Q: The target is Endonuclease V from Candidatus Naiadarchaeales, with this sequence: MEELFPQKLTLKEANEFQDKLAARLILEDDLNDSIEKIGAATMHTRGDFITISAAIFKTDSDLKKFEIIDKNIVREKSPFPAVPGLESFRDGEILTRILRGFSKPDLFFIEGHGVNHPHKLGLASHVGLALDLPTIAVSRDFIAGRIQTVDGKDAIVENGEARGAILKSGTLKIYVSPGHRISWQTAFELAKKCTKSIYPEPLKIVQQNMIEAINSAVKT

The starting minibinder is: SEEEEEYKLAYEFYSLAEELLDKATNKAKAYKLIYKFRKYLSEPEDIKELREIIKEFKKELEKLV

Co-folded model of the target and the binder:
């Protein structure tokens, strides 16, 4: 556990650590034939604190109905600065600990980045390795690569390698990237199937839970 | 020691990157600058070059905030 989320790193050490772990990623489909349980997590940073909202959902065969069967919302002091591309050193240990407390889903949606990342180890990839589970990253922020049509999709490509895709709804876009044990094509299709408007429903629900928790804390 | 200074300089960069994102109006340019300098700061020949790279990052940060 501590070996996967070190807290004292030079930039060289951080880059080398991310490159080393990224080489262990499985970016082909290695997930259950039927998807019955889906996890989701989102996080919010304010000041020195991070709030993490996560849940496990039971879902139907069409991936359209989502019933919470486990949930947790935690607020902890952040162990690492908020630096782009190093989010997994800030969030990853806390998130992994929370997710290990849940019943095991078939996959996790994690707000953040996956393999579409300068060192191919975004938060979803790092946590996916730590949990040894399929993970999919979904973000509203575009941080790396170039958009190119691949097999009729707006793929995100870097060094001739597809690392994710864009899911559009009207003028709005989200960026989907595989984390671990899933291909970019399957990650995109599952995110699309779970989306009613612009965002996969499991992620939308945990974000709403987080907003409600933050608002309740302010009132008190 | 030189090792202690390497960690100090890394955390100085982390603090500057956080400040840049908090203050920059063009977040896309801020992200690009941070990732560019992460690469430079991971490959210096010695501590002197590392210090110079940090100084250059500060200079570039000031253009975006």
């Amino acid at each position: 556990m501590e070996e996967l989320f070190p807290q004292k790193l030079t930039l060289k050490e951080a880059n080398e650590f991310q490159d080393k772990l990224a080489a262990r990623l499985i970016l082909e489909d290695d997930l259950n034939d039927s998807i019955e349980k889906i996890g989701a997590a989102t996080m919010h940073t304010r000041g020195d604190f991070i709030t993490i909202s996560a849940a496990i959902f039971k879902t139907d065969s069409d991936l359209k109905k989502f019933e919470i069967i486990d949930k947790n919302i935690v607020r902890e002091k952040s162990p690492f600065p908020a630096v782009p591309g190093l989010e997994s050193f800030r969030d990853g240990e806390i998130l992994t600990r929370i997710l290990r407390g849940f019943s095991k889903p078939d996959l996790f949606f994690i707000e953040g980045h996956g393999v579409n990342h300068p060192h191919k180890l975004g938060l979803a990839s790092h946590v996916g390795l730590a949990l040894d589970l399929p993970t999919i990253a979904v973000s509203r922020d575009f941080i790396a690569g170039r958009i190119q049509t691949v097999d009729g999709k707006d793929a995100i490509v870097e060094n001739g390698e597809a690392r994710g895709a864009i899911l559009k709804s009207g003028t709005l876009k989200i960026y989907v990237s595989p984390g671990h044990r899933i291909s970019w094509q399957t990650a995109f299709e599952l995110a699309k199937k779970c989306t009613k408007s612009i965002y996969p429903e499991p992620l939308k629900i945990v974000q709403q839970n987080m907003i409600e928790a933050i608002n309740s804390a302010v009132k008190t | 020691s030189e090792e202690e200074e390497e960690y100090k300089l890394a955390y100085e960069f982390y603090s500057l990157a956080e400040e840049l994102l908090d203050k920059a109006t063009n977040k896309a340019k801020a992200y690009k600058l941070i990732y560019k300098f992460r690469k430079y700061l991971s490959e210096p020949e010695d501590i002197k070059e590392l210090r110079e790279i940090i100084k250059e990052f500060k200079k570039e940060l000031e253009k975006l905030v």

All structures and binding outcomes here are computed predictions, not measurements.

The first trial makes the replacement Y31R in the binder's second helix. The starting design has no reliable placement on the target, so Y31 has no contacts to describe. How does the variant compare with it in affinity?

A: It is predicted to outperform the starting design, and it becomes the reference, the best design so far, on which the next trial builds. R31 lies against target P84 and forms a salt bridge with target D141. Arginine supplies a positive charge that tyrosine lacks, and pairing it with the aspartate probably helps fix the binder in one position.

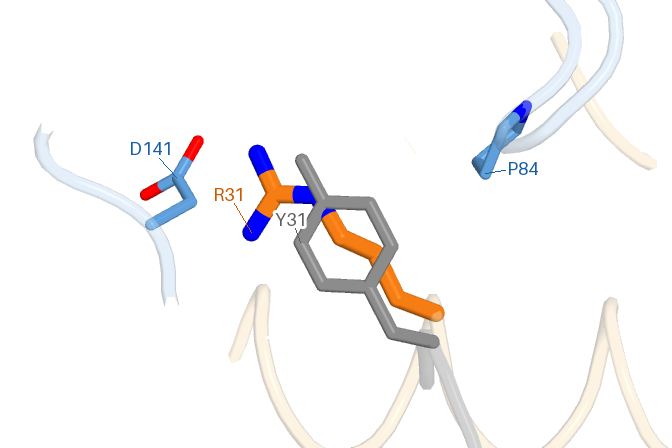
Y31R beside target P84 and D141, with the old side chain in gray, the new one in orange and the target's residues in blue. Each close-up shows one of several predicted models, with close polar atoms joined by dashes; the text counts only contacts that most of the models share.

Q: In the first helix, binder L21 also rests on target P84. What consequence does L21M have for binding?

A: Predicted binding becomes stronger, and the replacement is kept. M21 touches the same proline, so the contacts alone do not explain the gain. Methionine is unbranched and more flexible than leucine, and may simply fit the ring more comfortably.

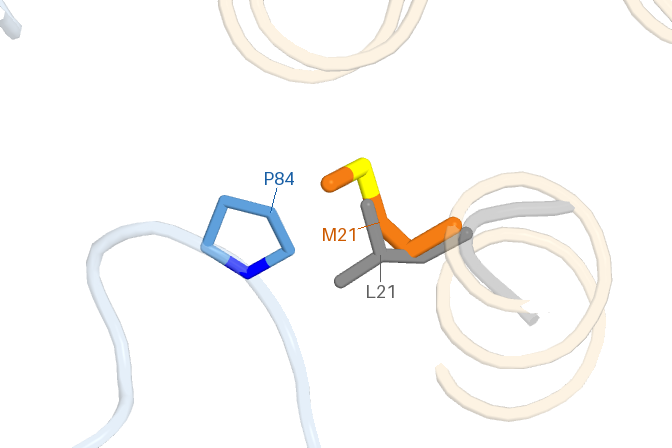
L21M shown with target P84.

Q: Binder S42, in the second helix, makes a hydrogen bond to target N15. Should I expect S42T to leave binding intact, or change it?

A: Expect it to stay about the same, so the reference keeps serine. T42 gives up the hydrogen bond and instead touches target L11 and K12. The packing offered by threonine's extra methyl group may roughly offset the lost polar contact.

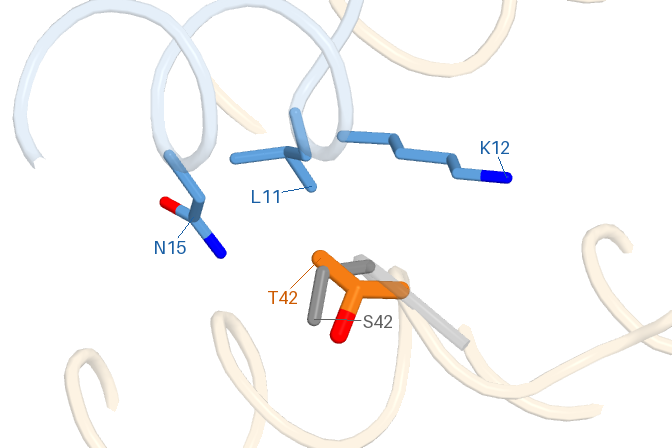
S42T near target L11, K12 and N15.

Q: Binder R38, a turn away, reaches widely across the target. It packs against L11 and L86 and hydrogen bonds to N15, Q18 and the backbone of G85. Might the R38N variant be expected to bind more poorly?

A: No, it is predicted to bind better, and it becomes the reference. N38 retains only the contact with target L11 and the bond to N15. Elsewhere, binder R31 now also packs against target D141, while binder Y35 loses its packing and hydrogen bond with target G85, and binder S42 loses its bond to target N15.

With so much lost, the contacts give no clear explanation. Perhaps the shorter asparagine holds the useful interactions at less cost than immobilizing a long, flexible arginine.

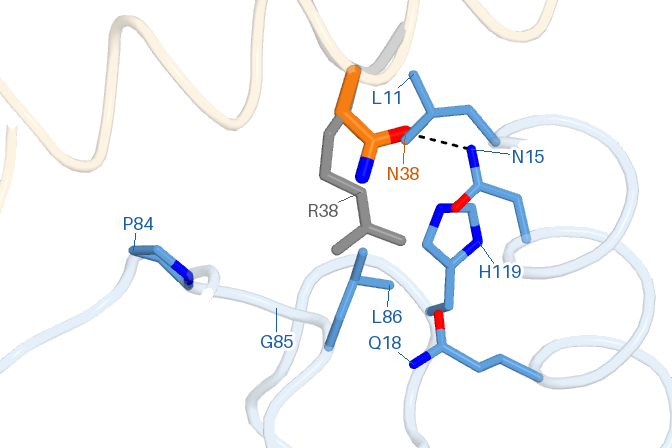
R38N among target L11, N15, Q18, G85 and L86.

Q: Binder E18, in the first helix, lies against target P81 and A82 and hydrogen bonds to the A82 backbone. Would E18R strengthen the binder's grip?

A: No, it weakens the modelled grip, and glutamate stays. R18 finds a salt bridge with target D48 but leaves P81 and A82, and binder Y11 loses touch with target F80. A glutamate side chain can accept a hydrogen bond from a backbone NH, which arginine's cannot. The new charge pair seems a poor exchange for that hold on the loop.

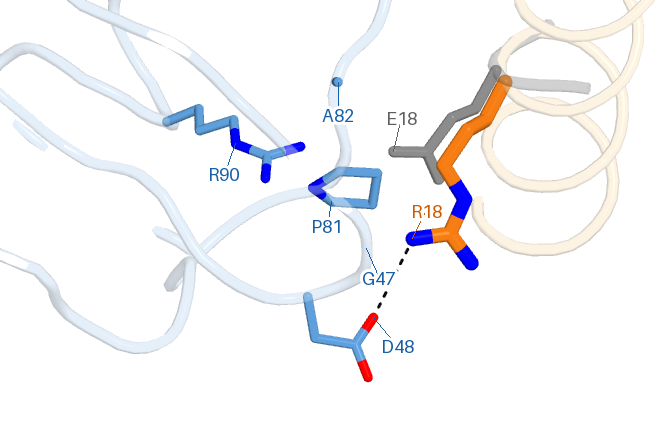
E18R with target D48, P81 and A82.

Q: The next trial combines Y14I and M21E in the first helix. Binder Y14 nestles among target L11, F80, P81, V83 and L86 and hydrogen bonds to the backbone of L9, while binder M21 sits on target P84. How does this variant's affinity compare with the reference?

A: It is predicted to fall far short, and neither replacement is kept. The binder no longer has a dependable placement, so there are no new contacts to read. Isoleucine lacks tyrosine's broad ring and hydroxyl, and glutamate brings a charge to a nonpolar contact. Either could be damaging, but this trial cannot separate them.

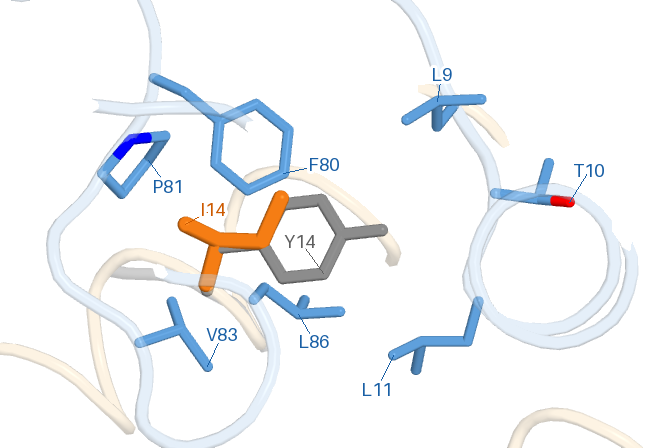
Y14I laid onto the earlier design's pose, with target L9, L11, F80, P81, V83 and L86.

Q: A10S and S15L also come together in the first helix. Binder A10 touches target T10, and binder S15 has no consistent partner. What do these replacements do to binding?

A: Computed binding becomes stronger, and both are carried forward. S10 contacts target T10 and L11 and hydrogen bonds to the L11 backbone, while L15 only grazes target P81. Binder Y14 gains a bond to the backbone of target T10. Against that, binder Y7 loses its packing and bond with target E13, and binder Y11 its bond to the backbone of target Q7.

Serine adds a hydroxyl with little bulk, which is a plausible advantage so near the target's backbone, but neither replacement can be credited alone.

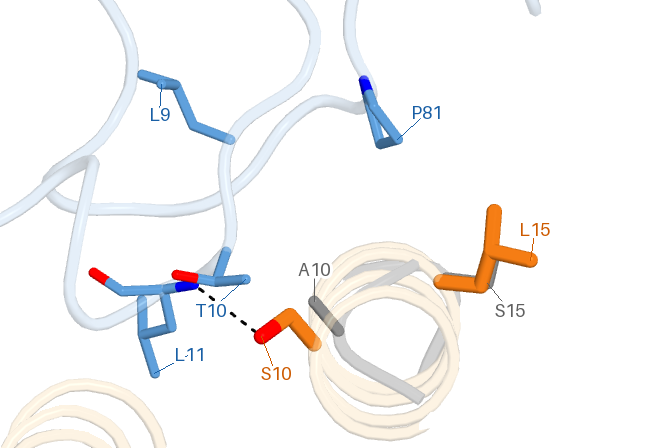
A10S and S15L alongside target T10, L11 and P81.

Q: Binder E6, early in the first helix, leans on target T10. Should I expect E6L to change binding or leave it intact?

A: The prediction leaves it essentially intact, and the reference is unchanged. L6 makes only glancing contact with target T10, and binder Y7 slips off that same residue. This suggests that the charge at position 6 is not essential, and that a hydrophobic side chain adds little there.

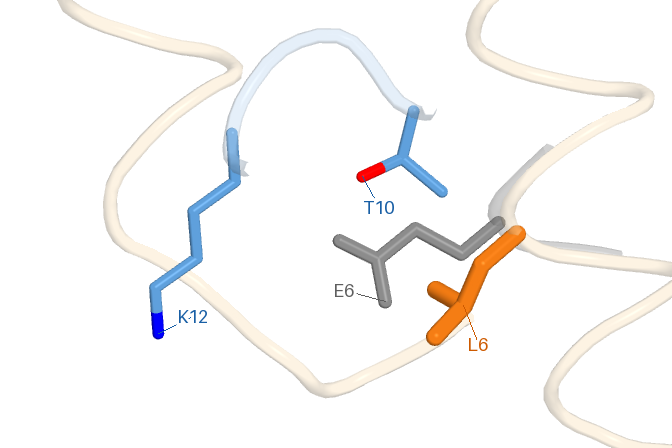
E6L next to target T10 and K12.

Q: Back at binder E18, with its packing on target P81 and A82 and its bond to the A82 backbone, might E18W be expected to bind more poorly?

A: Yes, poorer binding is expected, so E18 remains. W18 still covers target P81 and A82 and also reaches G47, but the backbone hydrogen bond is gone. Arginine and tryptophan both lose that bond and both do worse, which suggests that it matters more than the contacts either one adds.

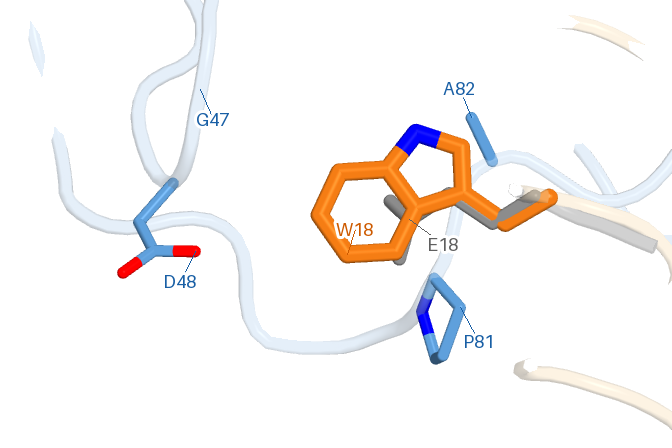
E18W with target G47, P81 and A82.

Q: Binder S10 sits against target T10 and L11, bonded to the L11 backbone. Would S10P tighten the grip?

A: No, the predicted grip is far weaker, and serine is retained. The variant has no trustworthy position on the target. Proline removes the hydroxyl and also lacks the backbone NH that a helix needs, so it probably distorts the first helix just where it meets the target.

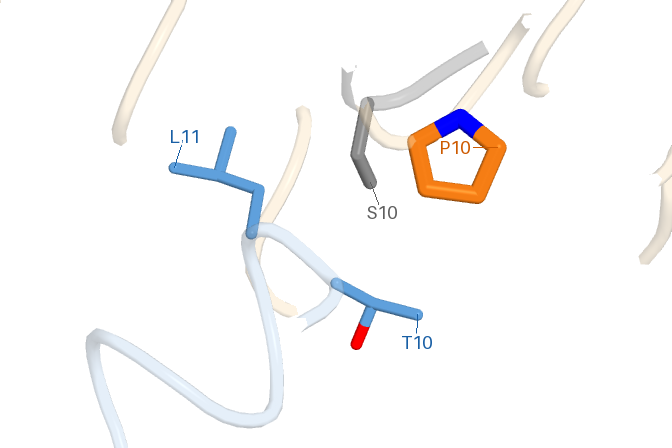
S10P laid onto the earlier design's pose, beside target T10 and L11.

Q: Binder N38 touches target L11 and hydrogen bonds to target N15. How does N38E compare with the reference in affinity?

A: Its predicted affinity falls short, and asparagine stays. E38 keeps the contact with target L11 but loses the bond to N15. Binder Y7 also comes away from target T10, and binder S10 no longer packs against target L11. Both arginine and asparagine can donate a hydrogen bond from position 38, whereas charged glutamate can only accept one, so a donor may be what suits target N15.

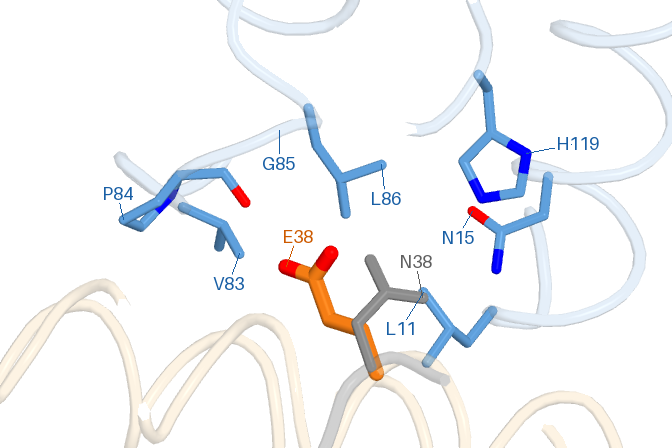
N38E among target L11, N15, G85 and L86.

Q: Another trial returns to binder S10, which contacts target T10 and L11 and bonds to the latter's backbone. What consequence does S10W have for binding?

A: Modelled binding becomes much weaker, and the replacement is dropped. No convincing bound arrangement emerges. Alanine and serine both fit at this position, so the likely trouble is size: tryptophan's double ring would have little room where the helix runs so close to the target.

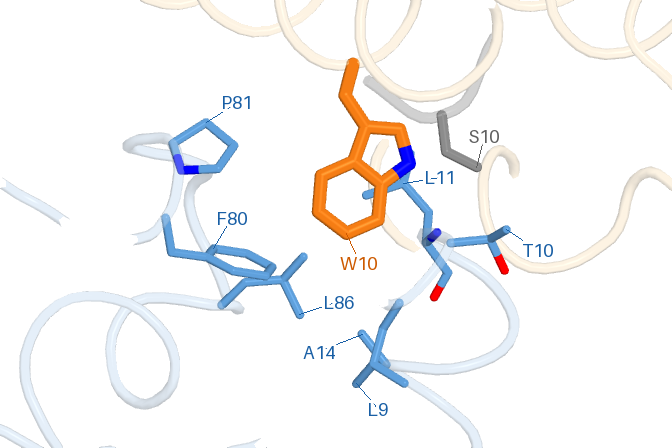
S10W with target L9, T10, L11, A14 and F80.

Q: Binder L15 just brushes target P81. Should I expect L15H to leave binding intact, or change it?

A: Expect it to remain much the same, with leucine staying in the reference. H15 rests on target P81, while binder Y11 leaves that proline and hydrogen bonds to the backbones of target Q7 and L9. Binder Y7 regains its bond to target E13. These added bonds bring no clear benefit, and position 15 appears to be a tolerant spot at the edge of the interface.

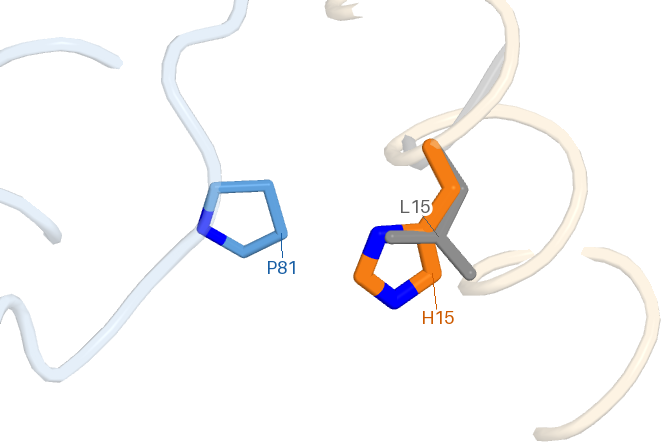
L15H beside target P81.

Q: Binder Y35, in the second helix, lies across target P84, P118 and I143. Might Y35E be expected to bind more poorly?

A: Yes, far poorer binding is expected, and tyrosine is kept. The binder can no longer be placed with confidence. Two prolines and an isoleucine offer a nonpolar surface well suited to an aromatic ring. Glutamate would probably cover less of it and put a charge where it is poorly accommodated.

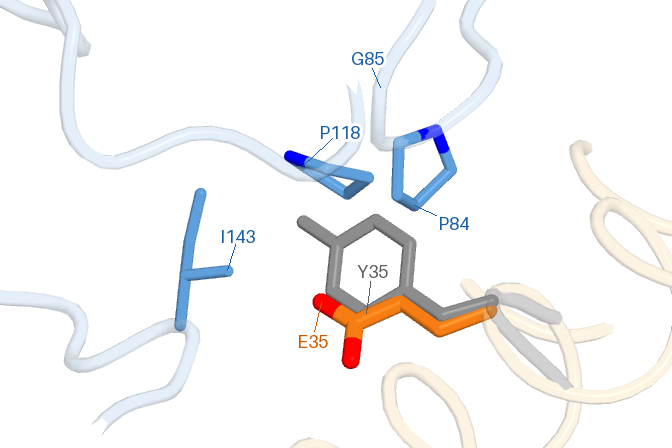
Y35E laid onto the earlier design's pose, with target P84, P118 and I143.

Q: Binder E3, near the start of the first helix, makes no lasting contact with the target. Would E3R strengthen the grip?

A: Yes, it strengthens predicted binding, and the variant becomes the reference. R3 forms a salt bridge with target E13 and a hydrogen bond to the backbone of target K8, although binder Y14 loses its bond to the backbone of target T10. Reversing the charge likely turns an idle position into an additional anchor.

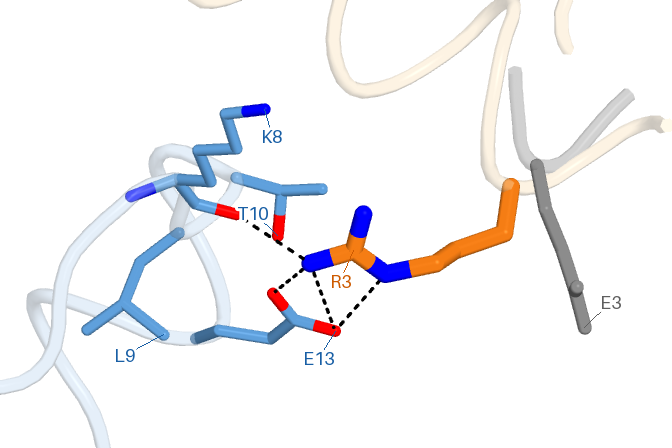
E3R near target K8 and E13.

Q: Which design comes out best overall?

A: The one carrying E3R, A10S, S15L, L21M, Y31R and R38N. It is predicted to bind far better than the starting design, with a confidently modelled interface. Its sequence is: SEREEEYKLSYEFYLLAEELMDKATNKAKARKLIYKFNKYLSEPEDIKELREIIKEFKKELEKLV

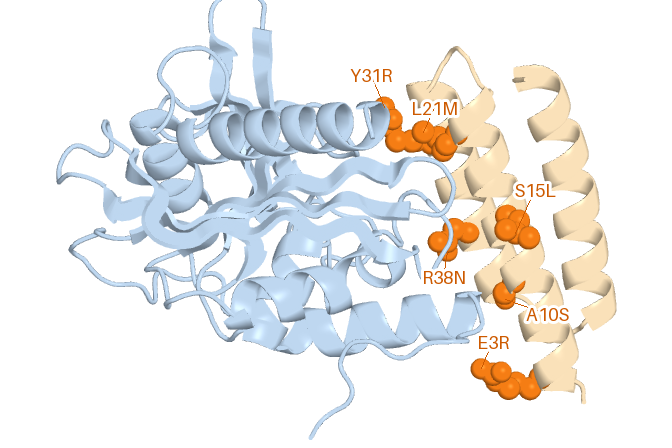
The whole final complex, with the target in pale blue, the binder in pale orange and the side chains that differ from the start as orange spheres.

Q: What does this target want from a binder?

A: The predictions favor two helices covering a largely nonpolar patch, formed by target L11 and the loop from F80 to L86. Binder Y14 and Y35 supply aromatic packing, though Y14 is never changed alone, and methionine at position 21 suits target P84 better than leucine does.

Around that core, they favor well-matched polar groups on the binder: a small residue such as serine at 10 against the backbone of target L11, glutamate at 18 for the backbone of target A82, and asparagine at 38 for target N15. Arginines at 3 and 31 pair with target E13 and D141. Binder positions 6, 15 and 42 appear more forgiving.

The predictions argue against proline or great bulk at 10, a negative charge at 35 or 38, the combination of Y14I and M21E, and trading the backbone hydrogen bond at 18 for a salt bridge or a larger ring.